# An antibody Fv against a Bifidobacterium adenine methyltransferase

The target is a prophage L54a protein of the N-6-adenine-methyltransferase family, from Bifidobacterium. Its site combines proline-rich loops, exposed basic side chains and a helix bearing a tryptophan.

Target sequence: MGGGRTVFCNPPYGKAIAEWVRKCSAEASRKDTLVVMLLPARTDTRWFQQFILNRAEVRFLKGRLRFETNGIPGGPAPFPSMIVVMRTGER

Starting Fv: VH: QVQLVQSGAEVKKPGSSVKVSCKASGYSFTQALISWVRQAPGQGLEYLGYILPFFGSANYNDKFKGRVTITADKSTSTAYMELSSLRSEDTAVYYCARDTDQIGQPDTYVWGQGTMVTVSS VL: DVVMTQSPLSLPVTLGQPASISCRSSQSLLNEMDEIALYWFQQRPGQSPRRLIYKGSNRDSGVPDRFSGSGSGTDFTLKISRVEAEDVGVYYCMQDVQSPDTFGQGTKLEIK

Modelled complex:
Amino acid sequence: MGGGRTVFCNPPYGKAIAEWVRKCSAEASRKDTLVVMLLPARTDTRWFQQFILNRAEVRFLKGRLRFETNGIPGGPAPFPSMIVVMRTGER
Amino acid sequence: QVQLVQSGAEVKKPGSSVKVSCKASGYSFTQALISWVRQAPGQGLEYLGYILPFFGSANYNDKFKGRVTITADKSTSTAYMELSSLRSEDTAVYYCARDTDQIGQPDTYVWGQGTMVTVSS
Amino acid sequence: DVVMTQSPLSLPVTLGQPASISCRSSQSLLNEMDEIALYWFQQRPGQSPRRLIYKGSNRDSGVPDRFSGSGSGTDFTLKISRVEAEDVGVYYCMQDVQSPDTFGQGTKLEIK
Repeated sequence: MGGGRTVFCNPPYGKAIAEWVRKCSAEASRKDTLVVMLLPARTDTRWFQQFILNRAEVRFLKGRLRFETNGIPGGPAPFPSMIVVMRTGER
Repeated sequence: QVQLVQSGAEVKKPGSSVKVSCKASGYSFTQALISWVRQAPGQGLEYLGYILPFFGSANYNDKFKGRVTITADKSTSTAYMELSSLRSEDTAVYYCARDTDQIGQPDTYVWGQGTMVTVSS
Repeated sequence: DVVMTQSPLSLPVTLGQPASISCRSSQSLLNEMDEIALYWFQQRPGQSPRRLIYKGSNRDSGVPDRFSGSGSGTDFTLKISRVEAEDVGVYYCMQDVQSPDTFGQGTKLEIK
């Protein structure tokens, strides 16, 4: 409750990704809350343009990540990734 | 082993409500959404909506908005679908499904066994 | 809503022969992530549906390689290279490019 809070979010990248981004953006608007997301680096999407562009700090990752299911790594992701940092007052 | 186990068959009168449960196991319940789909006897599949258990937020097919409520209980890893103001045309098998299709991830799309809901006077 | 139209609706096939099911959508199924949001499901008699193909052409785990998906834009095909007795059932295409998810009418595959 009190003090700063960091929320790390690595959502599934299916049909609901925009809702995850929207909800995390709303969470970051709470006082003393920092939200860190791992997302596909798709700057042309409505969810990037609406919730991330000029609102959050973005760091693009080198190379392709390999996501695990039940501890078993898959092949390299077919997209580049970015880390998105959302906090109160970020535009 | 990912499993979705649904509650048992129900017989309901028109105008009443039904609540179907879907207990998940074998994965982190908040890491995937749960979808609800129904199938009237001899008919095709019809989408009702989904829930994101992480947030407790639901998304509905507008056809059913106002009559369907989808919820989740993180403490029991159970999703629920409630359909109110039942009509005879709501007679169907109701399925839950774990709906995740991330690129680069193995297939983990799993259906529950289905729950027959019969609406008759 | 995105309309999904399957053909044929009834598909009698001789055991051991190929089968092909068409699915056409009322709009492109390419989503903002450049993924084909098209899926194929099989429902054997008396069973829950089972996903066969996701994102246009990717086979789910445990799905025999005689099943393949292809297509792009608005035209998609599920092929079975050699039909076996256990393939009897109804096949559905589905899209999730746009809410709500919608399914084709189903294609009933039977051994003639």

Numbering is sequential along each chain and follows no antibody scheme. All structures are predicted, and every effect comes from comparing computed interfaces, not from measurement.

Initially, CDR-H2 lies against target A16, E19, W20 and K23, while CDR-H3 reaches target P11 to Y13, P78 and F79. CDR-L1 forms salt bridges with target R42 and R46, and both chains surround target K15. Each candidate is built on the baseline, the best design so far.

## Heavy-chain Y50->F/T108->N and light-chain D101->Y

Heavy-chain Y50 rests against target K15 and A16, heavy-chain T108 has no stable contact, and light-chain D101 forms a salt bridge with target K15. The predicted annotation for this set is affinity-reducing, and the baseline stays. No reliable pose emerges. Removing a charge partner of the lysine may contribute, but the mutations cannot be separated.

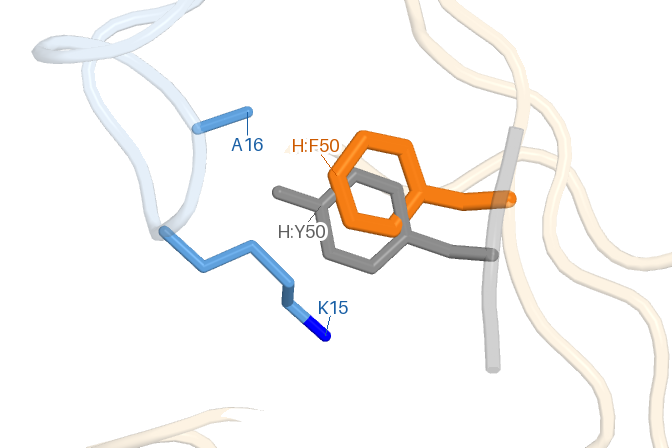
Heavy-chain Y50->F beside target K15 and A16, with the old side chain gray, the new one orange and target residues blue. Only one of the repeated predictions is pictured each time, with dashes for its possible hydrogen bonds; only those that persist from model to model count as bonds in the text.

## Heavy-chain L33->F/S57->W and light-chain M33->Q

Heavy-chain L33 contacts target K15, and heavy-chain S57 grazes target E19 and K23. Light-chain M33 lies against target P40 and R42, its backbone hydrogen-bonding to the arginine. In the prediction, this variant looks like a far worse binder than the baseline, and it is dropped. Its placement is uncertain; added aromatic bulk or lost methionine packing could be responsible.

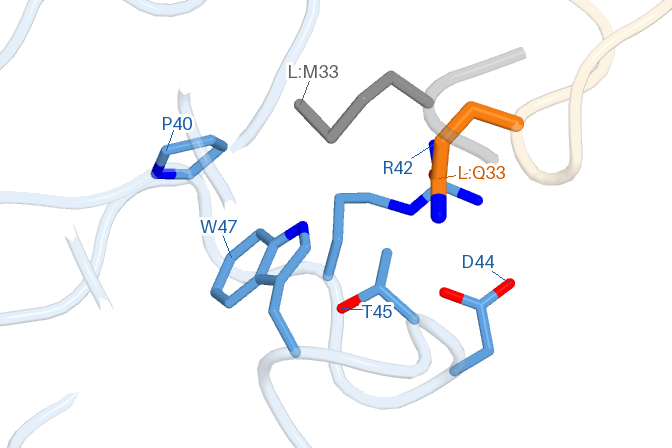
Light-chain M33->Q, overlaid on the earlier pose, near target P40, R42 and W47.

## Heavy-chain S35->V

Heavy-chain S35 only brushes target K15. Taken on its own, S35->V appears binding-neutral in the model and is not kept. Valine is equally peripheral. Heavy-chain Q31 and F54 gain contacts with target N10 and V7, perhaps offsetting others lost at target K15 and R42.

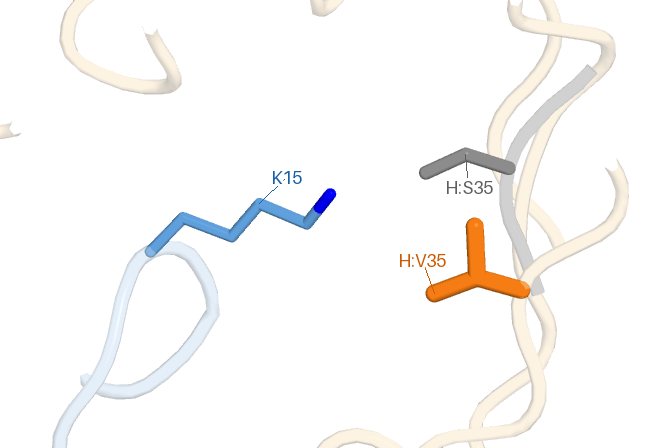
Heavy-chain S35->V beside target K15.

## Heavy-chain L52->H/Q102->M

Heavy-chain L52 nestles against target A16, E19 and W20. Heavy-chain Q102 hydrogen-bonds to the target P11 backbone and contacts target P12 and Y13. By prediction, the variant should bind far less tightly than the baseline, which stands. It has no dependable pose. One mutation puts a polar ring at a packing position and the other removes a hydrogen-bonding amide, so either could be costly.

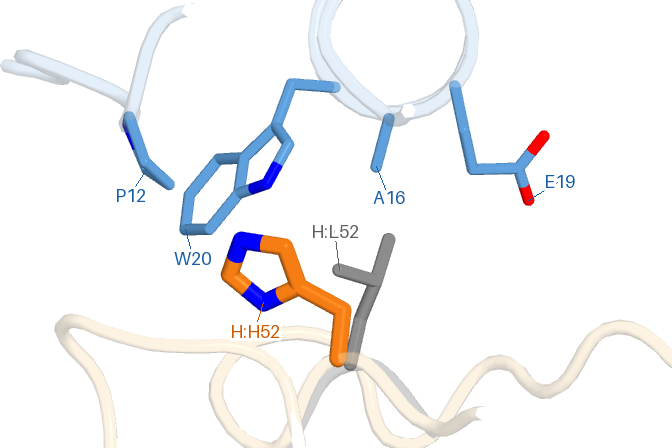
Heavy-chain L52->H, overlaid on the earlier pose, near target A16, E19 and W20.

## Heavy-chain A32->G

Heavy-chain A32, in CDR-H1, makes no consistent target contact. The variant's computed binding outperforms the baseline, and it takes over that role. Glycine only skims target P12 and W20, but heavy-chain F54 now reaches target V7 and C9, and heavy-chain I103 reaches target L38. Losing the methyl group may give the loops room or flexibility to settle onto these hydrophobic strand residues.

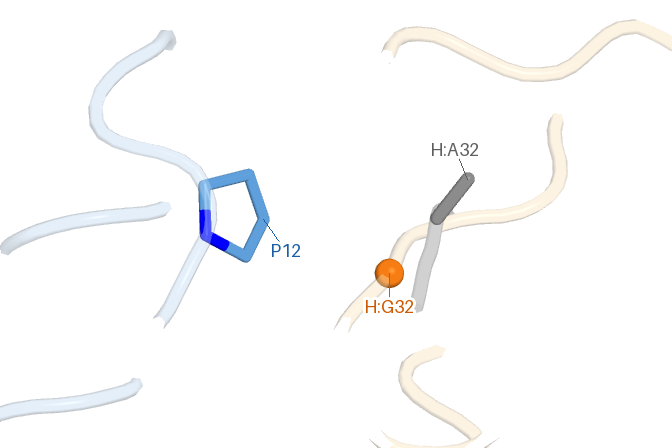
Heavy-chain A32->G beside target P12.

## Heavy-chain D101->N

Heavy-chain D101, in CDR-H3, leans on target Y13 and shares a backbone hydrogen bond with it. This mutation is expected to strengthen the complex and is carried forward. Asparagine retains both interactions and adds packing with target P12. A neutral amide of similar size may fit this uncharged stretch more easily, at least in the present background.

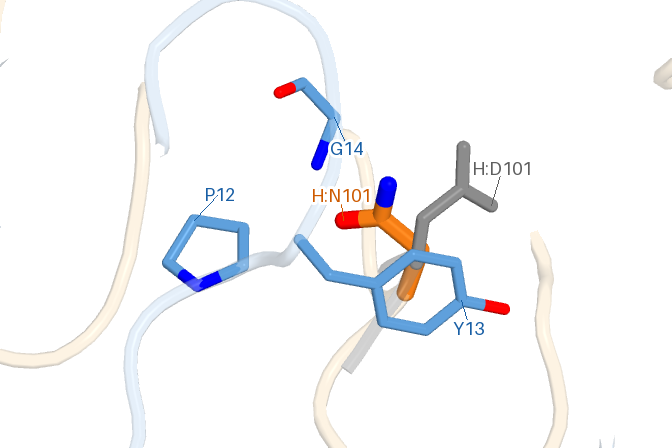
Heavy-chain D101->N beside target P12, Y13 and G14.

## Heavy-chain T30->V/L52->R

Heavy-chain T30 lightly touches target W20, while heavy-chain L52 covers target A16, E19 and W20. The pair's computed annotation is strongly affinity-reducing, so it is discarded. The model cannot place it reliably. Arginine might seem a partner for target E19, yet both candidates replacing this leucine fare badly. That suggests a need for compact nonpolar packing, although neither isolates the position.

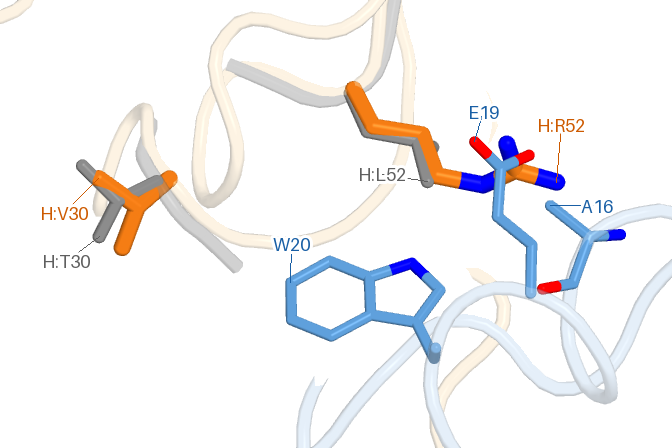
Heavy-chain T30->V/L52->R, overlaid on the earlier pose, near target A16, E19 and W20.

## Heavy-chain F54->Y/N59->H and light-chain D101->I

Heavy-chain F54 contacts target V7, C9 and W20, heavy-chain N59 hydrogen-bonds to target E19, and light-chain D101 pairs with target K15. As modelled, the variant looks like a worse binder than the baseline and is set aside.

Tyrosine keeps only target W20, while histidine preserves the bond to target E19. Isoleucine still touches target K15, whose salt bridge passes to light-chain D96. Heavy-chain L33 and Y47 lose their contacts with that lysine, and heavy-chain Y50 loses a bond to target E19. Poorer hydrophobic coverage and a thinner polar network are both plausible causes.

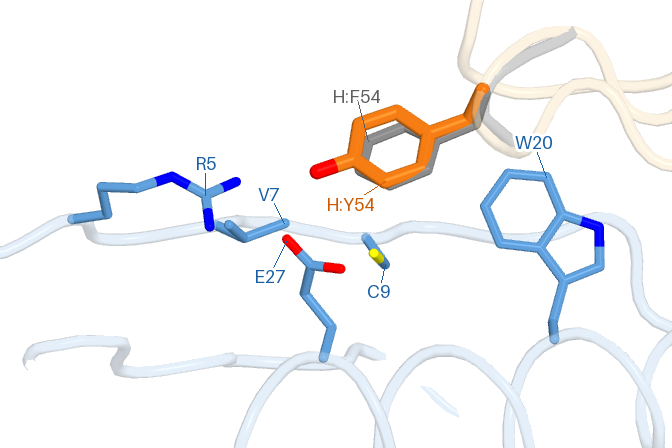
Heavy-chain F54->Y near target V7, C9 and W20.

## Light-chain D101->S

Light-chain D101, in CDR-L3, packs against target K15 and balances its charge. By itself, D101->S appears binding-neutral in the prediction, and aspartate stays. Serine hydrogen-bonds to the lysine, and light-chain D96 supplies a salt bridge. The second carboxylate probably makes the first replaceable.

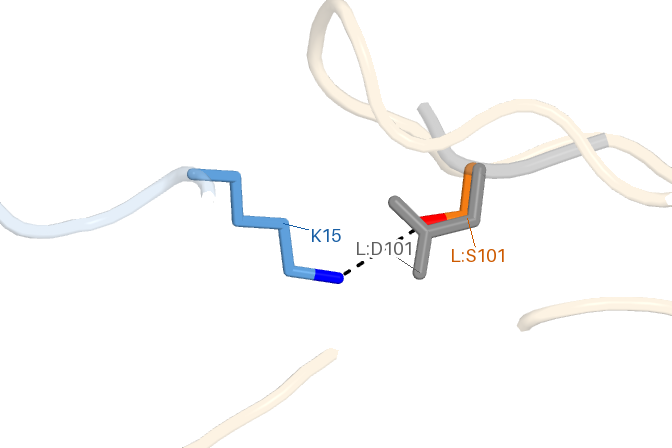
Light-chain D101->S beside target K15.

## Heavy-chain F55->L

Heavy-chain F55, in CDR-H2, lies on target W20 and K23. This variant should, by computation, bind far less tightly than the baseline, and it is not retained. Leucine touches the same residues, but heavy-chain Q31 loses its hydrogen bonds to the backbone of target F8 and N10, and the bond to target Y13 rearranges. The broad aromatic face may seat the neighboring loops in a way that branched leucine cannot.

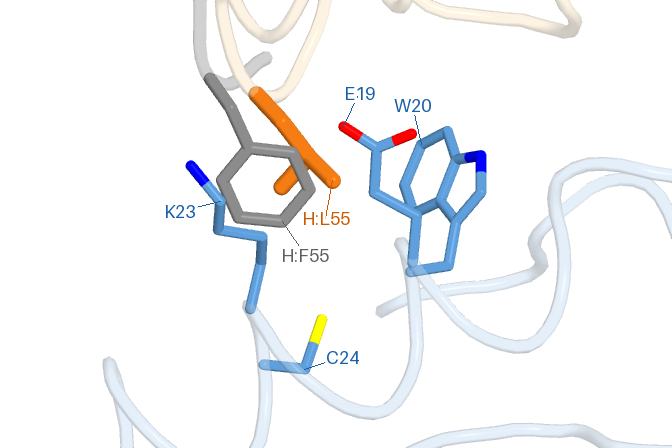
Heavy-chain F55->L near target E19, W20, K23 and C24.

## Heavy-chain I34->L and light-chain E35->Q/G56->A

Heavy-chain I34 and light-chain G56 lack stable target contacts, and light-chain E35 grazes target F79. The variant's predicted binding outperforms the baseline, and all three mutations are kept. Glutamine lightly touches target Y13, P78 and F79, and heavy-chain I103 gains packing with target Y13. Removing a charge beside these rings may help, though the other two mutations could act indirectly through loop shape.

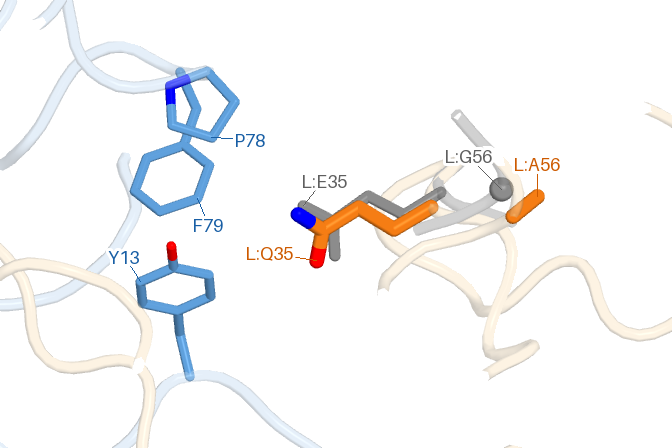
Light-chain E35->Q/G56->A with target Y13, P78 and F79.

## Heavy-chain S28->N/N101->D

Heavy-chain S28 has no persistent target contact, while heavy-chain N101 rests on target Y13 and hydrogen-bonds to its backbone. The pair is expected to strengthen the complex and joins the baseline.

Heavy-chain N28 also makes no steady contact. The restored aspartate keeps the backbone pairing and adds target F67. Heavy-chain I103 gains target F67 and A77, and heavy-chain Q31 gains target W20, although some contacts with target N10 and L39 disappear. Since the opposite exchange helps earlier, either the preference depends on context or S28->N outweighs a cost of reverting.

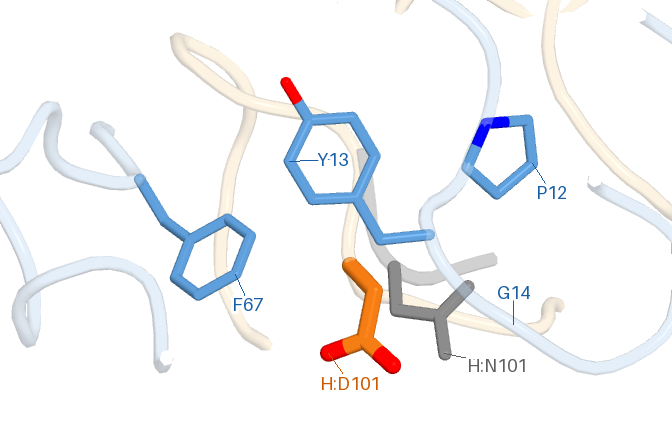
Heavy-chain N101->D near target P12, Y13 and F67.

## Heavy-chain F55->L/D101->I

Heavy-chain F55 covers target W20 and K23, and heavy-chain D101 contacts target Y13 and F67. The predicted annotation here is strongly affinity-reducing, leaving the baseline in place. No trustworthy pose results. Because F55->L is already very costly alone, the candidate says little about isoleucine.

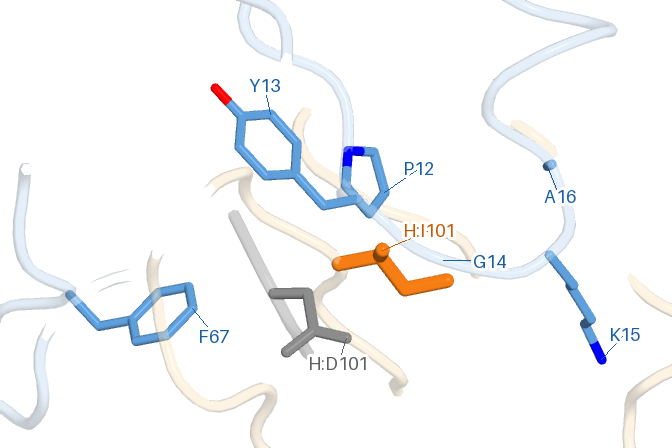
Heavy-chain D101->I, overlaid on the earlier pose, near target P12, Y13 and F67.

## Light-chain Q35->P

Light-chain Q35, in CDR-L1, now sits against target F79. The modelled variant looks like a worse binder than the baseline, so glutamine stays. Proline preserves the local contact, but light-chain E32 loses target T45, and heavy-chain I103 and P106 lose target A77 and T69. Its constrained backbone may shift both CDR-L1 and CDR-H3.

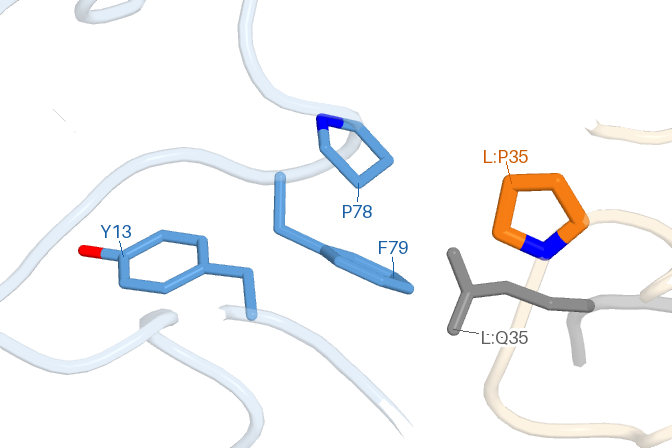
Light-chain Q35->P near target Y13, P78 and F79.

## Heavy-chain G32->Q/I103->D

Heavy-chain G32 skims target P12. Heavy-chain I103 sits among target Y13, L38, L65, F67 and A77, with its backbone bonded to target N10. Taken together, the mutations appear to strongly disfavor binding in the model, and neither is kept.

Aspartate contacts only target P78, and glutamine remains marginal. The pose shifts, with light-chain M33 gaining contacts as heavy-chain Q31 and L52 lose some. A carboxylate is probably ill suited to the hydrophobic pocket, and glutamine may also undo the benefit of glycine.

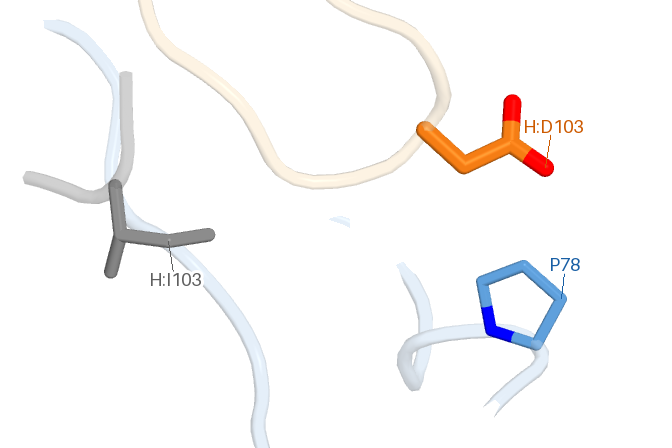
Heavy-chain I103->D beside target P78, with the earlier binder overlaid on the new pose.

## The resulting design

The best design carries heavy-chain S28->N/A32->G/I34->L and light-chain E35->Q/G56->A. It is predicted to bind far better than the start, with a confidently modelled interface.

Final Fv: VH: QVQLVQSGAEVKKPGSSVKVSCKASGYNFTQGLLSWVRQAPGQGLEYLGYILPFFGSANYNDKFKGRVTITADKSTSTAYMELSSLRSEDTAVYYCARDTDQIGQPDTYVWGQGTMVTVSS VL: DVVMTQSPLSLPVTLGQPASISCRSSQSLLNEMDQIALYWFQQRPGQSPRRLIYKASNRDSGVPDRFSGSGSGTDFTLKISRVEAEDVGVYYCMQDVQSPDTFGQGTKLEIK

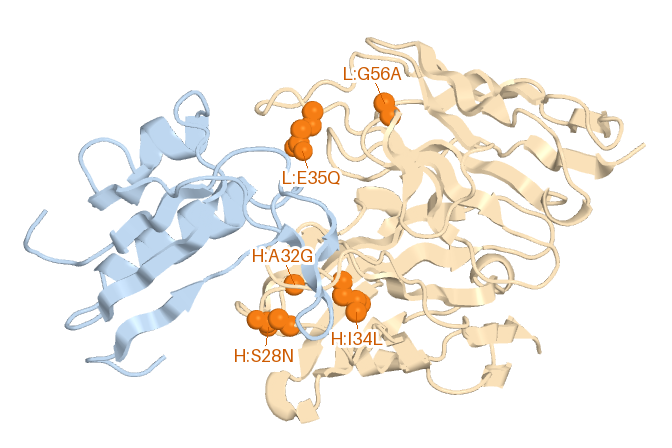
The final complex, with the target pale blue, the binder pale orange and side chains that differ from the start as orange spheres.

## What the target asks of a binder

The predictions favor two hydrophobic anchors. Heavy-chain L52, F54 and F55 cover the region around target W20, with the clearest evidence for an aromatic ring at F55. Heavy-chain I103 occupies the pocket around target L38 and F67, flanked by backbone hydrogen bonds from heavy-chain D101, G104 and Q105 to target Y13, R66 and E68. Glycine at heavy-chain position 32 appears to help both anchors settle.

The favored models also match the target's basic residues with acids: light-chain E32 with target R46, light-chain D34 with target R42, and light-chain D101 with target K15, where serine is tolerated with light-chain D96 nearby. Light-chain M33 and Q35 offer uncharged side chains to target F79.

The predictions argue against leucine at heavy-chain position 55 and proline at light-chain position 35. Less directly, because the evidence comes from combined mutations, they discourage polar or charged replacements for heavy-chain L52, F54 and I103.